# A helical minibinder on a bacterial HD domain-containing protein

The surface that this minibinder covers on its target, a bacterial HD domain-containing protein, is built from both loops and helices. It includes a loop rich in acidic residues, a group of histidines and arginines that offer hydrogen bonds, and patches of aliphatic and tyrosine side chains. The binder lays three helices, within a chain of 65 residues, against this mixed surface.

The target sequence, which may be one domain of the protein: MINSNLLALLEQNALLFDSSIHGLYHWQTVERNGLYLAKFTGADVKVVSYFAYFHDCMRENEHDDPKHGARGSRYAKEHKQLLDLTDEQLAMLCRACSGHTYGRQSACATVSTCWDADRLDLGRVGIVPDSRYLFSDEAKRIADEQDFEILSRSRVVIR

The starting binder: QNQSPEDLEEVYRQAKEGYELMAAFYEMGGDSVDDGTADETDALVDSSKGDPTLKRMDNAISVGL

Here is the predicted structure of the unmutated complex.
Amino acid sequence: MINSNLLALLEQNALLFDSSIHGLYHWQTVERNGLYLAKFTGADVKVVSYFAYFHDCMRENEHDDPKHGARGSRYAKEHKQLLDLTDEQLAMLCRACSGHTYGRQSACATVSTCWDADRLDLGRVGIVPDSRYLFSDEAKRIADEQDFEILSRSRVVIR
Amino acid sequence: QNQSPEDLEEVYRQAKEGYELMAAFYEMGGDSVDDGTADETDALVDSSKGDPTLKRMDNAISVGL
């Protein structure tokens, strides 16, 4: 969903763009997860797509970085003219980014879908996601049944 | 180190620690679902209020997310 100008901005400015854990591959996986879940939750697919690219883009390292969500939120706000979002969409994006590591209360469908999409990729760091920390029924089902392949099949991959 | 196997293993260990701390907090009767009325203005972001356990949890959780 993001255009080439935004991707170039992120490539130049995200310290971990090439990271195997917190870089582009992870962002693309979060986007695919979120777009899949949005079919069930009705989440705003533009916000879900931008969240995937902004939530970790201002990480400073692969380890403790408790404020990276807040930095990602500010970065998205600073570049709002590249995003073509309404004020309401931007507010959801910023809320999703700033709260994505700590959010435990179900938010609106869009923000909750963003957090589910990220948390369903915990397998990349050796963690099996726990449905206690997920919000949508479909995300909880995927975690409970360990049906992660359904997310991989939803990927639109052009060889 | 940068991207050595040992560095990646440390990231995995730290992420697992954060996840286990969260689970232990829930099992000790911590109100992880909150009181059902917690909103975005709750002060969870200020774990730096001198509670070293909450600060450690916030730091470790951030590794995996």

All structures and binding effects here are model predictions, and experiments might show something different. Each candidate carries one or two mutations in the binder and is compared with the baseline, the best design so far, beginning with the starting sequence.

## The binder's middle and the surface near target Tyr102

Asp34 to Asn, in the loop after the binder's first helix, is predicted to be harmless. The aspartate only grazes target Gln105, whereas the asparagine rests against target Tyr102. Removing the charge while keeping the shape shifts the contact without evident benefit, and the baseline keeps Asp34.

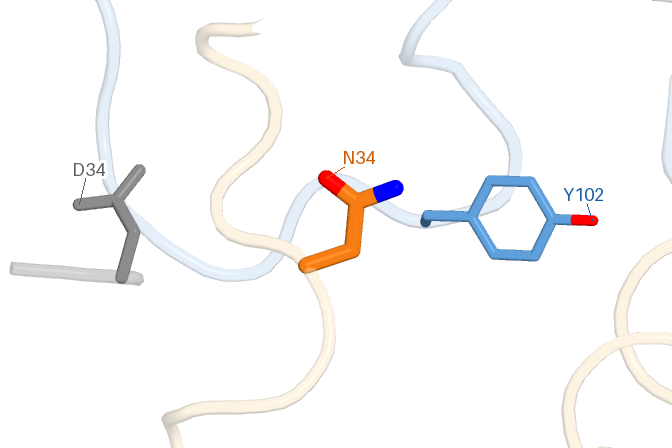
Asp34 to Asn beside target Tyr102, with the old side chain in gray, the new one in orange and the target in blue. Only one of the repeated predictions is pictured each time, with dashes for its possible hydrogen bonds; the description keeps to bonds found in a majority of the models.

Leu44 to Tyr, in helix 2, ranks about level with the baseline. Leucine lies against target Tyr102, while the larger ring meets target Pro66 and Lys67 instead. Elsewhere, binder Val63 loses its backbone hydrogen bond to target Arg59. The gains and losses may cancel, and the mutation is not kept.

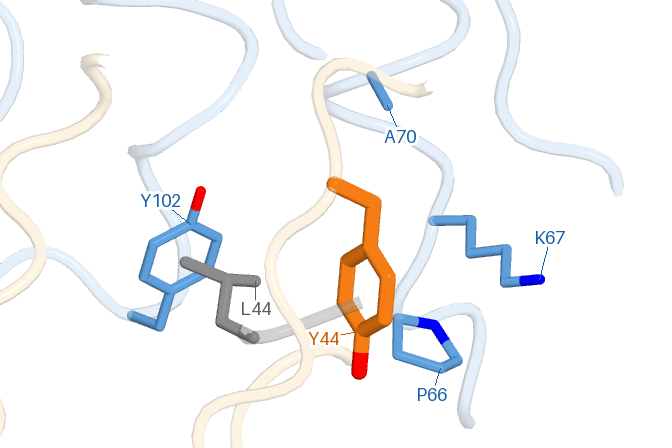
Leu44 to Tyr, with target Pro66, Lys67, Ala70 and Tyr102.

## Helix 3 and the target's acidic loop

Asn59 to Thr together with Val63 to Ala gives a poorer predicted binder. In the baseline, both helix 3 residues touch target Asp64, and the valine also meets target His63 while its backbone hydrogen-bonds to target His22 and Arg59. The candidate cannot be placed reliably on the target. Smaller side chains plausibly give up packing against the loop, though the two effects cannot be separated.

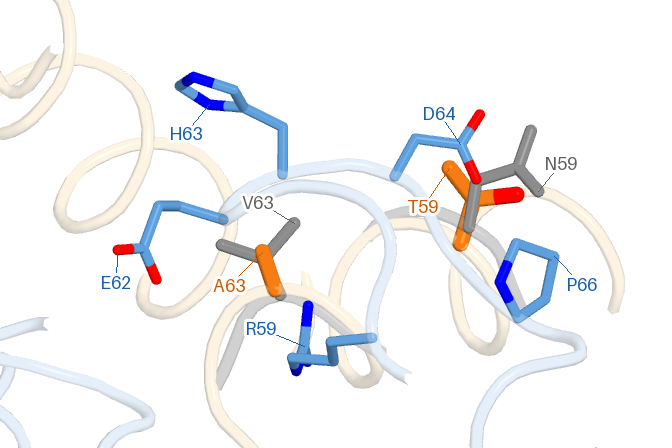
Asn59 to Thr and Val63 to Ala, with target Arg59, Glu62, His63, Asp64 and Pro66.

Ser62 to Leu, in the same helix, is expected to hurt. The serine fits against target Asp65 and Pro66, hydrogen-bonding through its hydroxyl to the backbone of that aspartate and through its own backbone to target Arg59. Leucine's position is uncertain, but it has no hydroxyl and probably needs more room than the site offers.

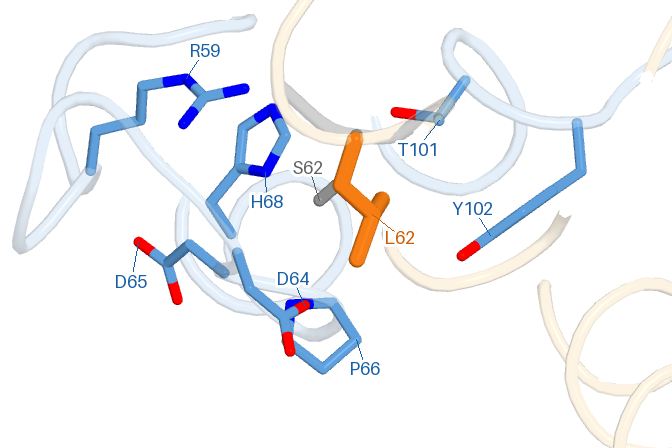
Ser62 to Leu among target residues including Arg59, Asp65 and Pro66.

Ser62 to Glu is inferior by the score. No dependable structure emerges, so the explanation rests on chemistry. Glutamate is longer than serine, cannot donate a hydrogen bond as the hydroxyl can, and would bring a negative charge close to target Asp64 and Asp65. The baseline retains its serine.

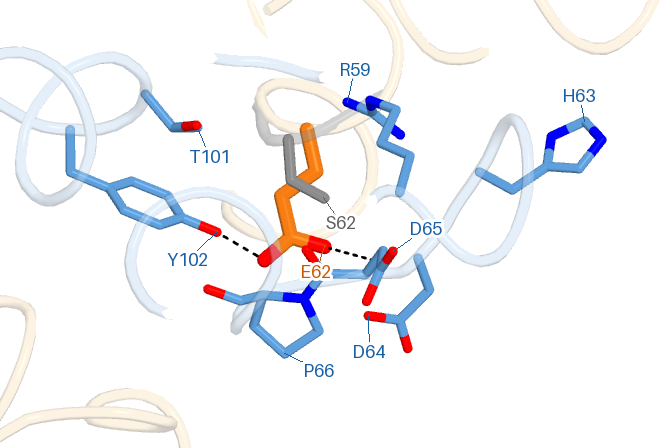
Ser62 to Glu near target Arg59, Asp64, Asp65 and Pro66.

## Along helices 1 and 2

Glu40 to Leu, in helix 2, is predicted to be harmful. The glutamate has no lasting contact with the target, and the candidate's placement is unresolved, so contacts do not explain the result. An acidic side chain here may support the binder's own structure or its charge balance.

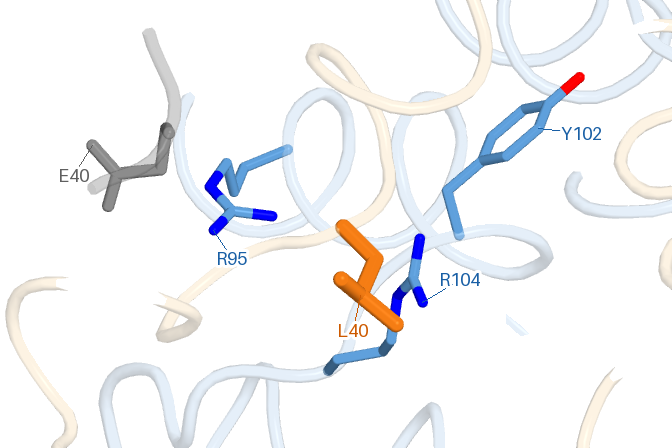
Glu40 to Leu laid onto the baseline pose, with target Arg95, Tyr102 and Arg104.

The candidate combining Ala15 to Leu with Asp34 to Ser ranks lower. The alanine's methyl group, on helix 1, sits against target Val125, while the loop aspartate merely brushes target Gln105. Neither replacement can be located with confidence. Leucine may crowd a close fit between helix and target, but a contribution from the serine cannot be excluded.

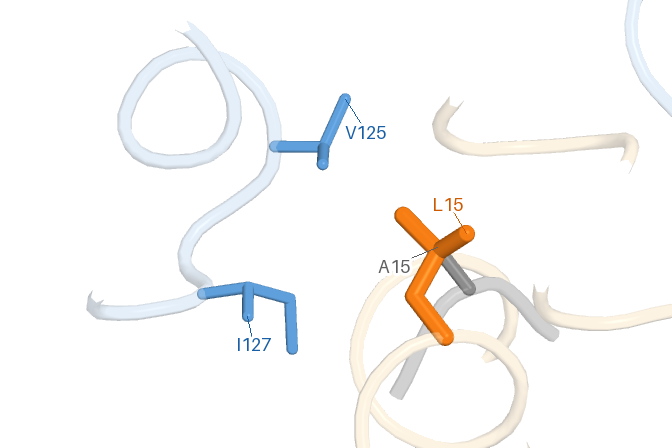
Ala15 to Leu beside target Val125 and Ile127.

## Around the binder's C-terminus

Glu40 to Asp with Leu65 to Ser makes a comparable predicted binder. Position 40 stays acidic and still has no stable partner on the target. The terminal leucine lies against target Thr101, Arg119 and Leu122, with a backbone hydrogen bond to target His100. Serine still touches target Thr101, but hydrogen-bonds to it and to target His68, while its backbone bonds to target His22 and Arg124. Binder Val63 loses its bond to target Arg59. Polar contacts appear to compensate for lost nonpolar packing, and the baseline stands.

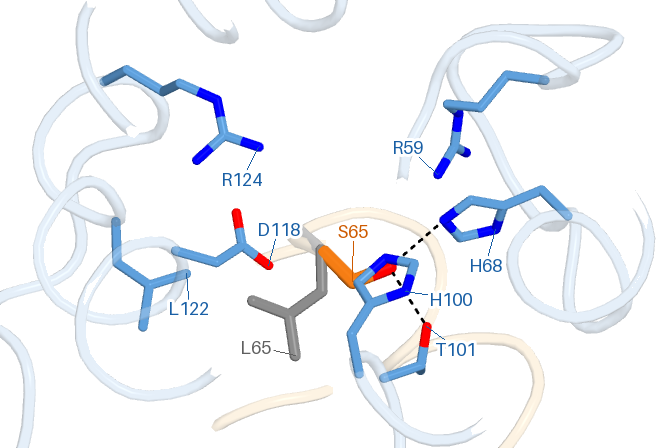
Leu65 to Ser among target residues including His68, His100, Thr101, Leu122 and Arg124.

Mutating Leu8 to Tyr and Gly64 to Asp is expected to hurt. The leucine, in helix 1, contacts target Ile21, and the glycine, at the end of helix 3, makes a backbone hydrogen bond to target Arg124. The model settles on no clear arrangement for the pair. Either added side-chain volume could disturb the fit, and a nearby arginine evidently does not guarantee a gain from an acid.

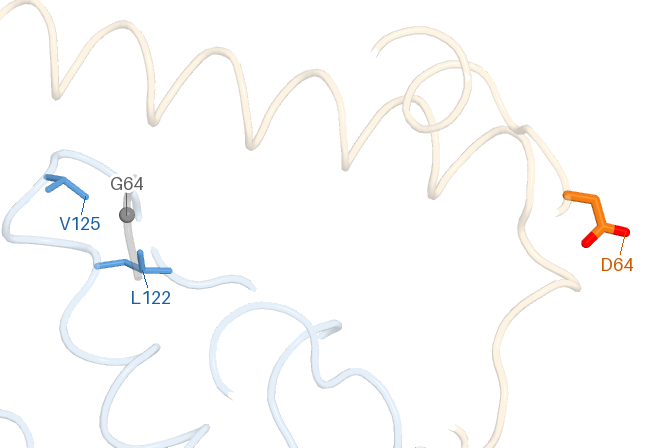
Gly64 to Asp laid onto the baseline pose, with target Leu122 and Val125.

Gly64 to Tyr, on its own, yields a poorer predicted binder. Where the ring would lie is unclear. Glycine permits close approach and backbone angles that other residues adopt less easily, so a bulky replacement may push the end of the helix away from its hydrogen bond with target Arg124.

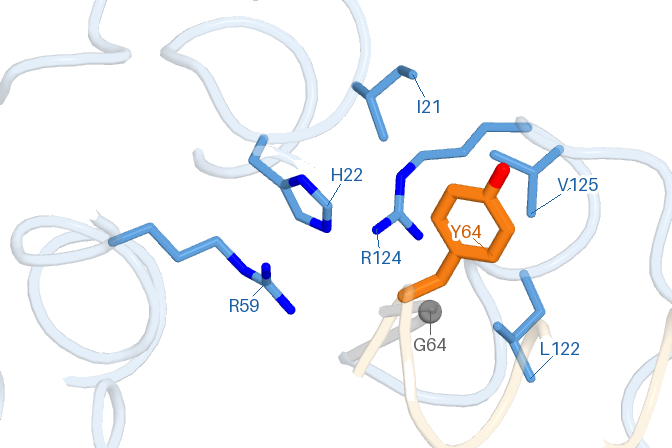
Gly64 to Tyr, with target Ile21, His22, Arg59, Leu122, Arg124 and Val125.

Val63 to Tyr paired with Leu65 to Asn is inferior by the score. The new contacts cannot be assigned reliably. Tyrosine may be too large for the valine's place against target His63 and Asp64, and asparagine offers less nonpolar surface to target Leu122. Since the candidate with serine at binder position 65 holds its rank, the tyrosine is the likelier cause, although it is not tested alone.

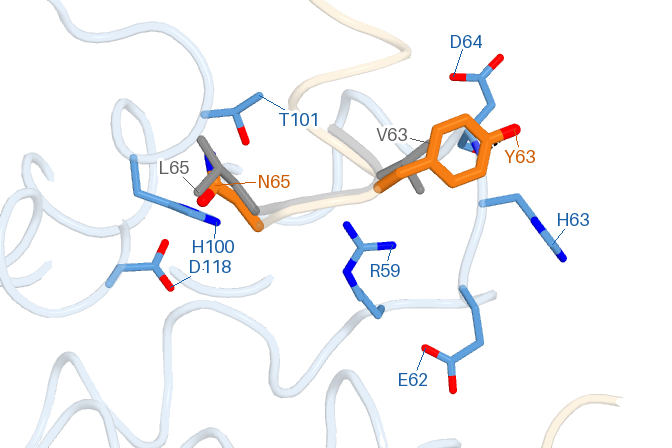
Val63 to Tyr and Leu65 to Asn near target Arg59, His63, Asp64, His100 and Thr101.

Val63 to Ser is predicted to be harmful. The candidate lacks a trustworthy bound structure, but serine could in principle make the same backbone hydrogen bonds to target His22 and Arg59. The loss therefore suggests that the valine side chain itself matters, perhaps because its packing against target His63 and Asp64 holds that backbone in position. The lower ranks of the pairs containing alanine or tyrosine here fit this reading.

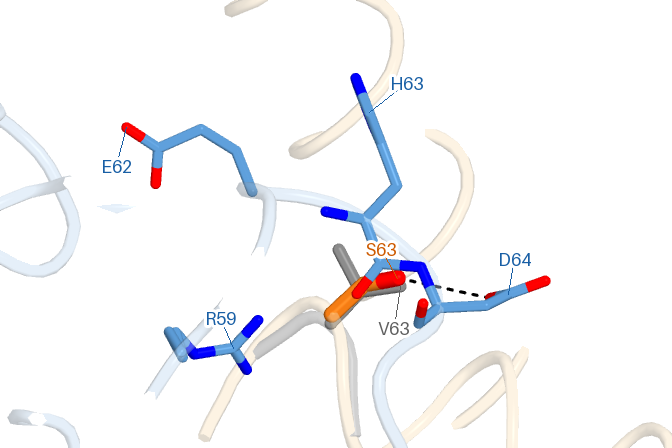
Val63 to Ser beside target Arg59, Glu62, His63 and Asp64.

With Ser62 to Gln, the binder ranks lower. Glutamine is neutral and can donate hydrogen bonds, yet no well-defined complex shows it replacing the serine's bond to the backbone of target Asp65. Nonpolar, acidic and neutral polar replacements all fall below serine, which points to size as their shared problem. The starting design remains the baseline.

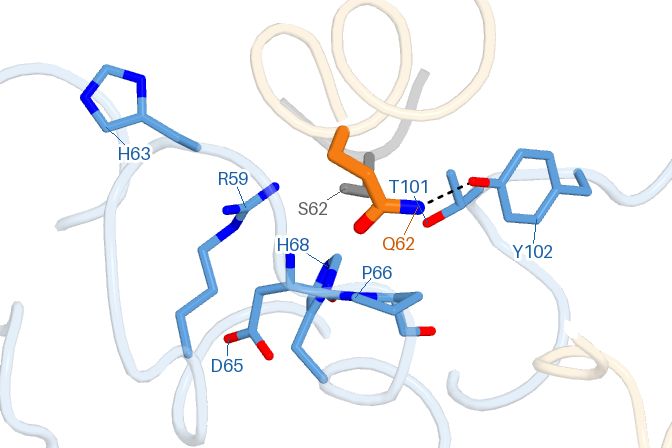
Ser62 to Gln among target residues including Arg59, Asp65, Pro66 and His68.

## The surfaces at target Ile21, Pro66 and Val125

Val11 to Ala and Lys16 to Thr, both in helix 1, are together expected to hurt. The valine nestles against target Ile21, Glu62 and His63, whereas the lysine only skims target Ile127. Trimming the valine seems the more costly change, but the mutations come together and the candidate's geometry is uncertain.

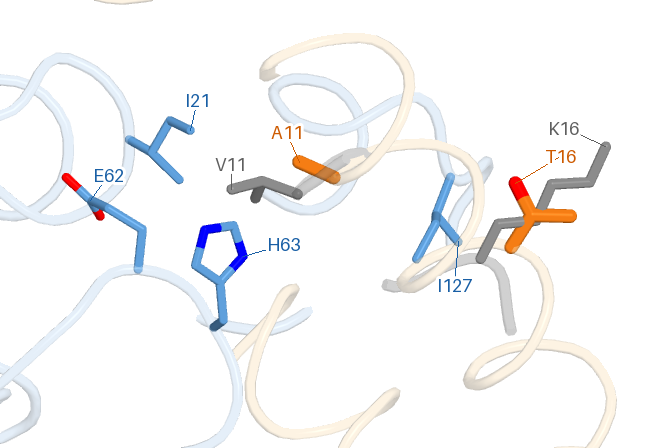
Val11 to Ala and Lys16 to Thr, with target Ile21, Glu62, His63 and Ile127.

Gln3 to Leu with Tyr12 to Glu gives a far better predicted binder. The glutamine, in the N-terminal loop, has no persistent target contact, while leucine settles against target Ile21 and Glu62. On helix 1, glutamate touches target Val125 just as tyrosine does. Elsewhere, binder Lys16 gains packing with target Gly126 and Ile127, binder Phe25 reaches target Tyr102, and binder Val11 loses touch with target His63.

Leucine plausibly extends the nonpolar cover over target Ile21, which binder Leu8 already contacts. The glutamate could also alter how the helix sits, so the credit belongs to the pair. Both mutations enter the new baseline.

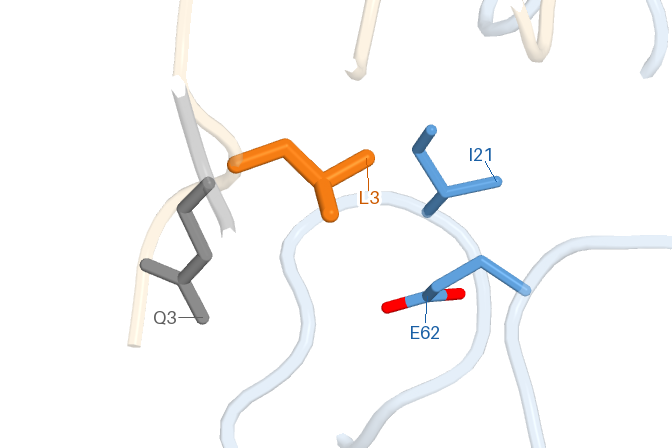
Gln3 to Leu beside target Ile21 and Glu62.

Asp58 to Val, in helix 3, ranks far higher than this new baseline. The aspartate makes only glancing contact with target Pro66, Thr101 and Tyr102. Valine presses against the proline and tyrosine and adds a hydrogen bond from its backbone to that tyrosine. A carboxylate is costly to strip of water, so a compact hydrocarbon probably suits these two rings better.

Contacts also shift in the binder's middle. Binder Ser32 gives up its packing and hydrogen bonds with target Arg104, which binder Phe25 now touches. The backbone of binder Gly36 bonds to target Ser98, and binder Ala38 meets target Ala70. The gain belongs to one mutation, though it may act partly through these rearrangements. Val58 joins the baseline.

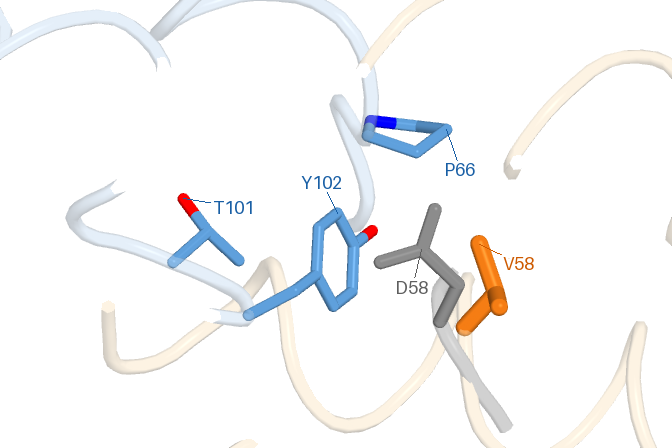
Asp58 to Val, with target Pro66, Thr101 and Tyr102.

Glu12 to Phe combined with Gly64 to Ala is predicted to be harmless. Phenylalanine keeps the contact with target Val125 and adds target Gly126. Alanine lacks the glycine's backbone hydrogen bond to target Arg124, only brushing that residue and target Leu122. Nearby, binder Val63 loses its bond to target Arg59 and its packing with target Asp64, and binder Leu65 loses a backbone bond to target Thr101. Extra packing on helix 1 may offset a loosened C-terminus, or both effects may be small. Neither mutation is carried forward.

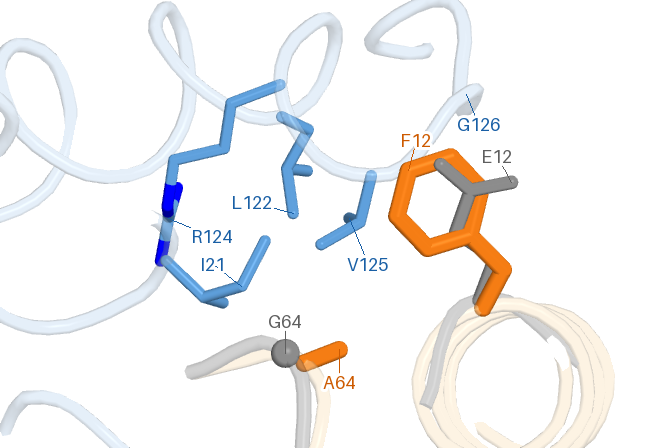
Glu12 to Phe and Gly64 to Ala, with target Ile21, Leu122, Arg124, Val125 and Gly126.

## The interface as a whole

The best design carries Gln3 to Leu, Tyr12 to Glu and Asp58 to Val. It ranks far above the start, and its interface is predicted with confidence.

Its sequence: QNLSPEDLEEVERQAKEGYELMAAFYEMGGDSVDDGTADETDALVDSSKGDPTLKRMVNAISVGL

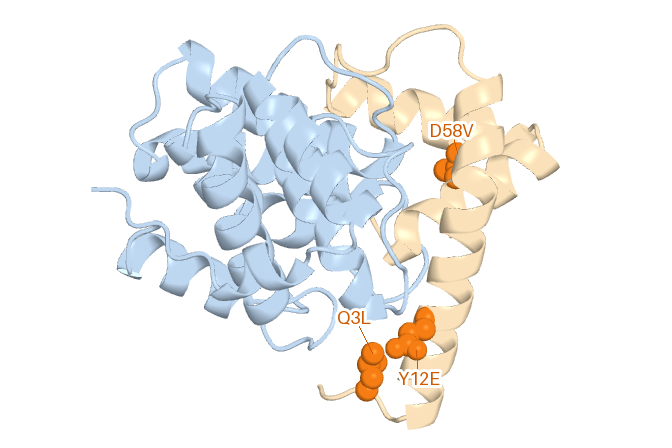
The whole final complex, with the target in pale blue, the binder in pale orange and the side chains that differ from the start as orange spheres.

In the modelled complex, binder Tyr19, Met22 and Tyr26 gather around target Tyr133, while binder Phe25, Thr41, Leu44, Val58 and Ile61 surround target Tyr102. Helix 2 supplies complementary charge, with salt bridges from binder Asp39 and Asp42 to target Arg74 and from binder Asp46 to target Lys67. Most of these positions are never varied, so their importance is inferred from the structure alone.

The predictions favor a binder that brings modest nonpolar side chains to the target's nonpolar patches. The clearest case is valine in place of aspartate at binder position 58, against target Pro66 and Tyr102. Binder Leu3 and Leu8 cover target Ile21, with Leu3 favored in combination with Glu12. Paired mutations also support keeping Val11 and a small Ala15 on the binder, while its position 12 contacts target Val125 with either an acidic or an aromatic side chain.

At the binder's C-terminal end, the predictions favor a close match in size: a small hydroxyl at 62, a branched hydrocarbon at 63 and glycine at 64, where alanine is tolerated in one pairing. There is some latitude for serine at 65, asparagine at 34 and tyrosine at 44, and position 40 fares best when acidic. The changes to avoid, by these predictions, are longer side chains at 62, a small polar residue at 63, bulk at 64 and leucine in place of the acid at 40.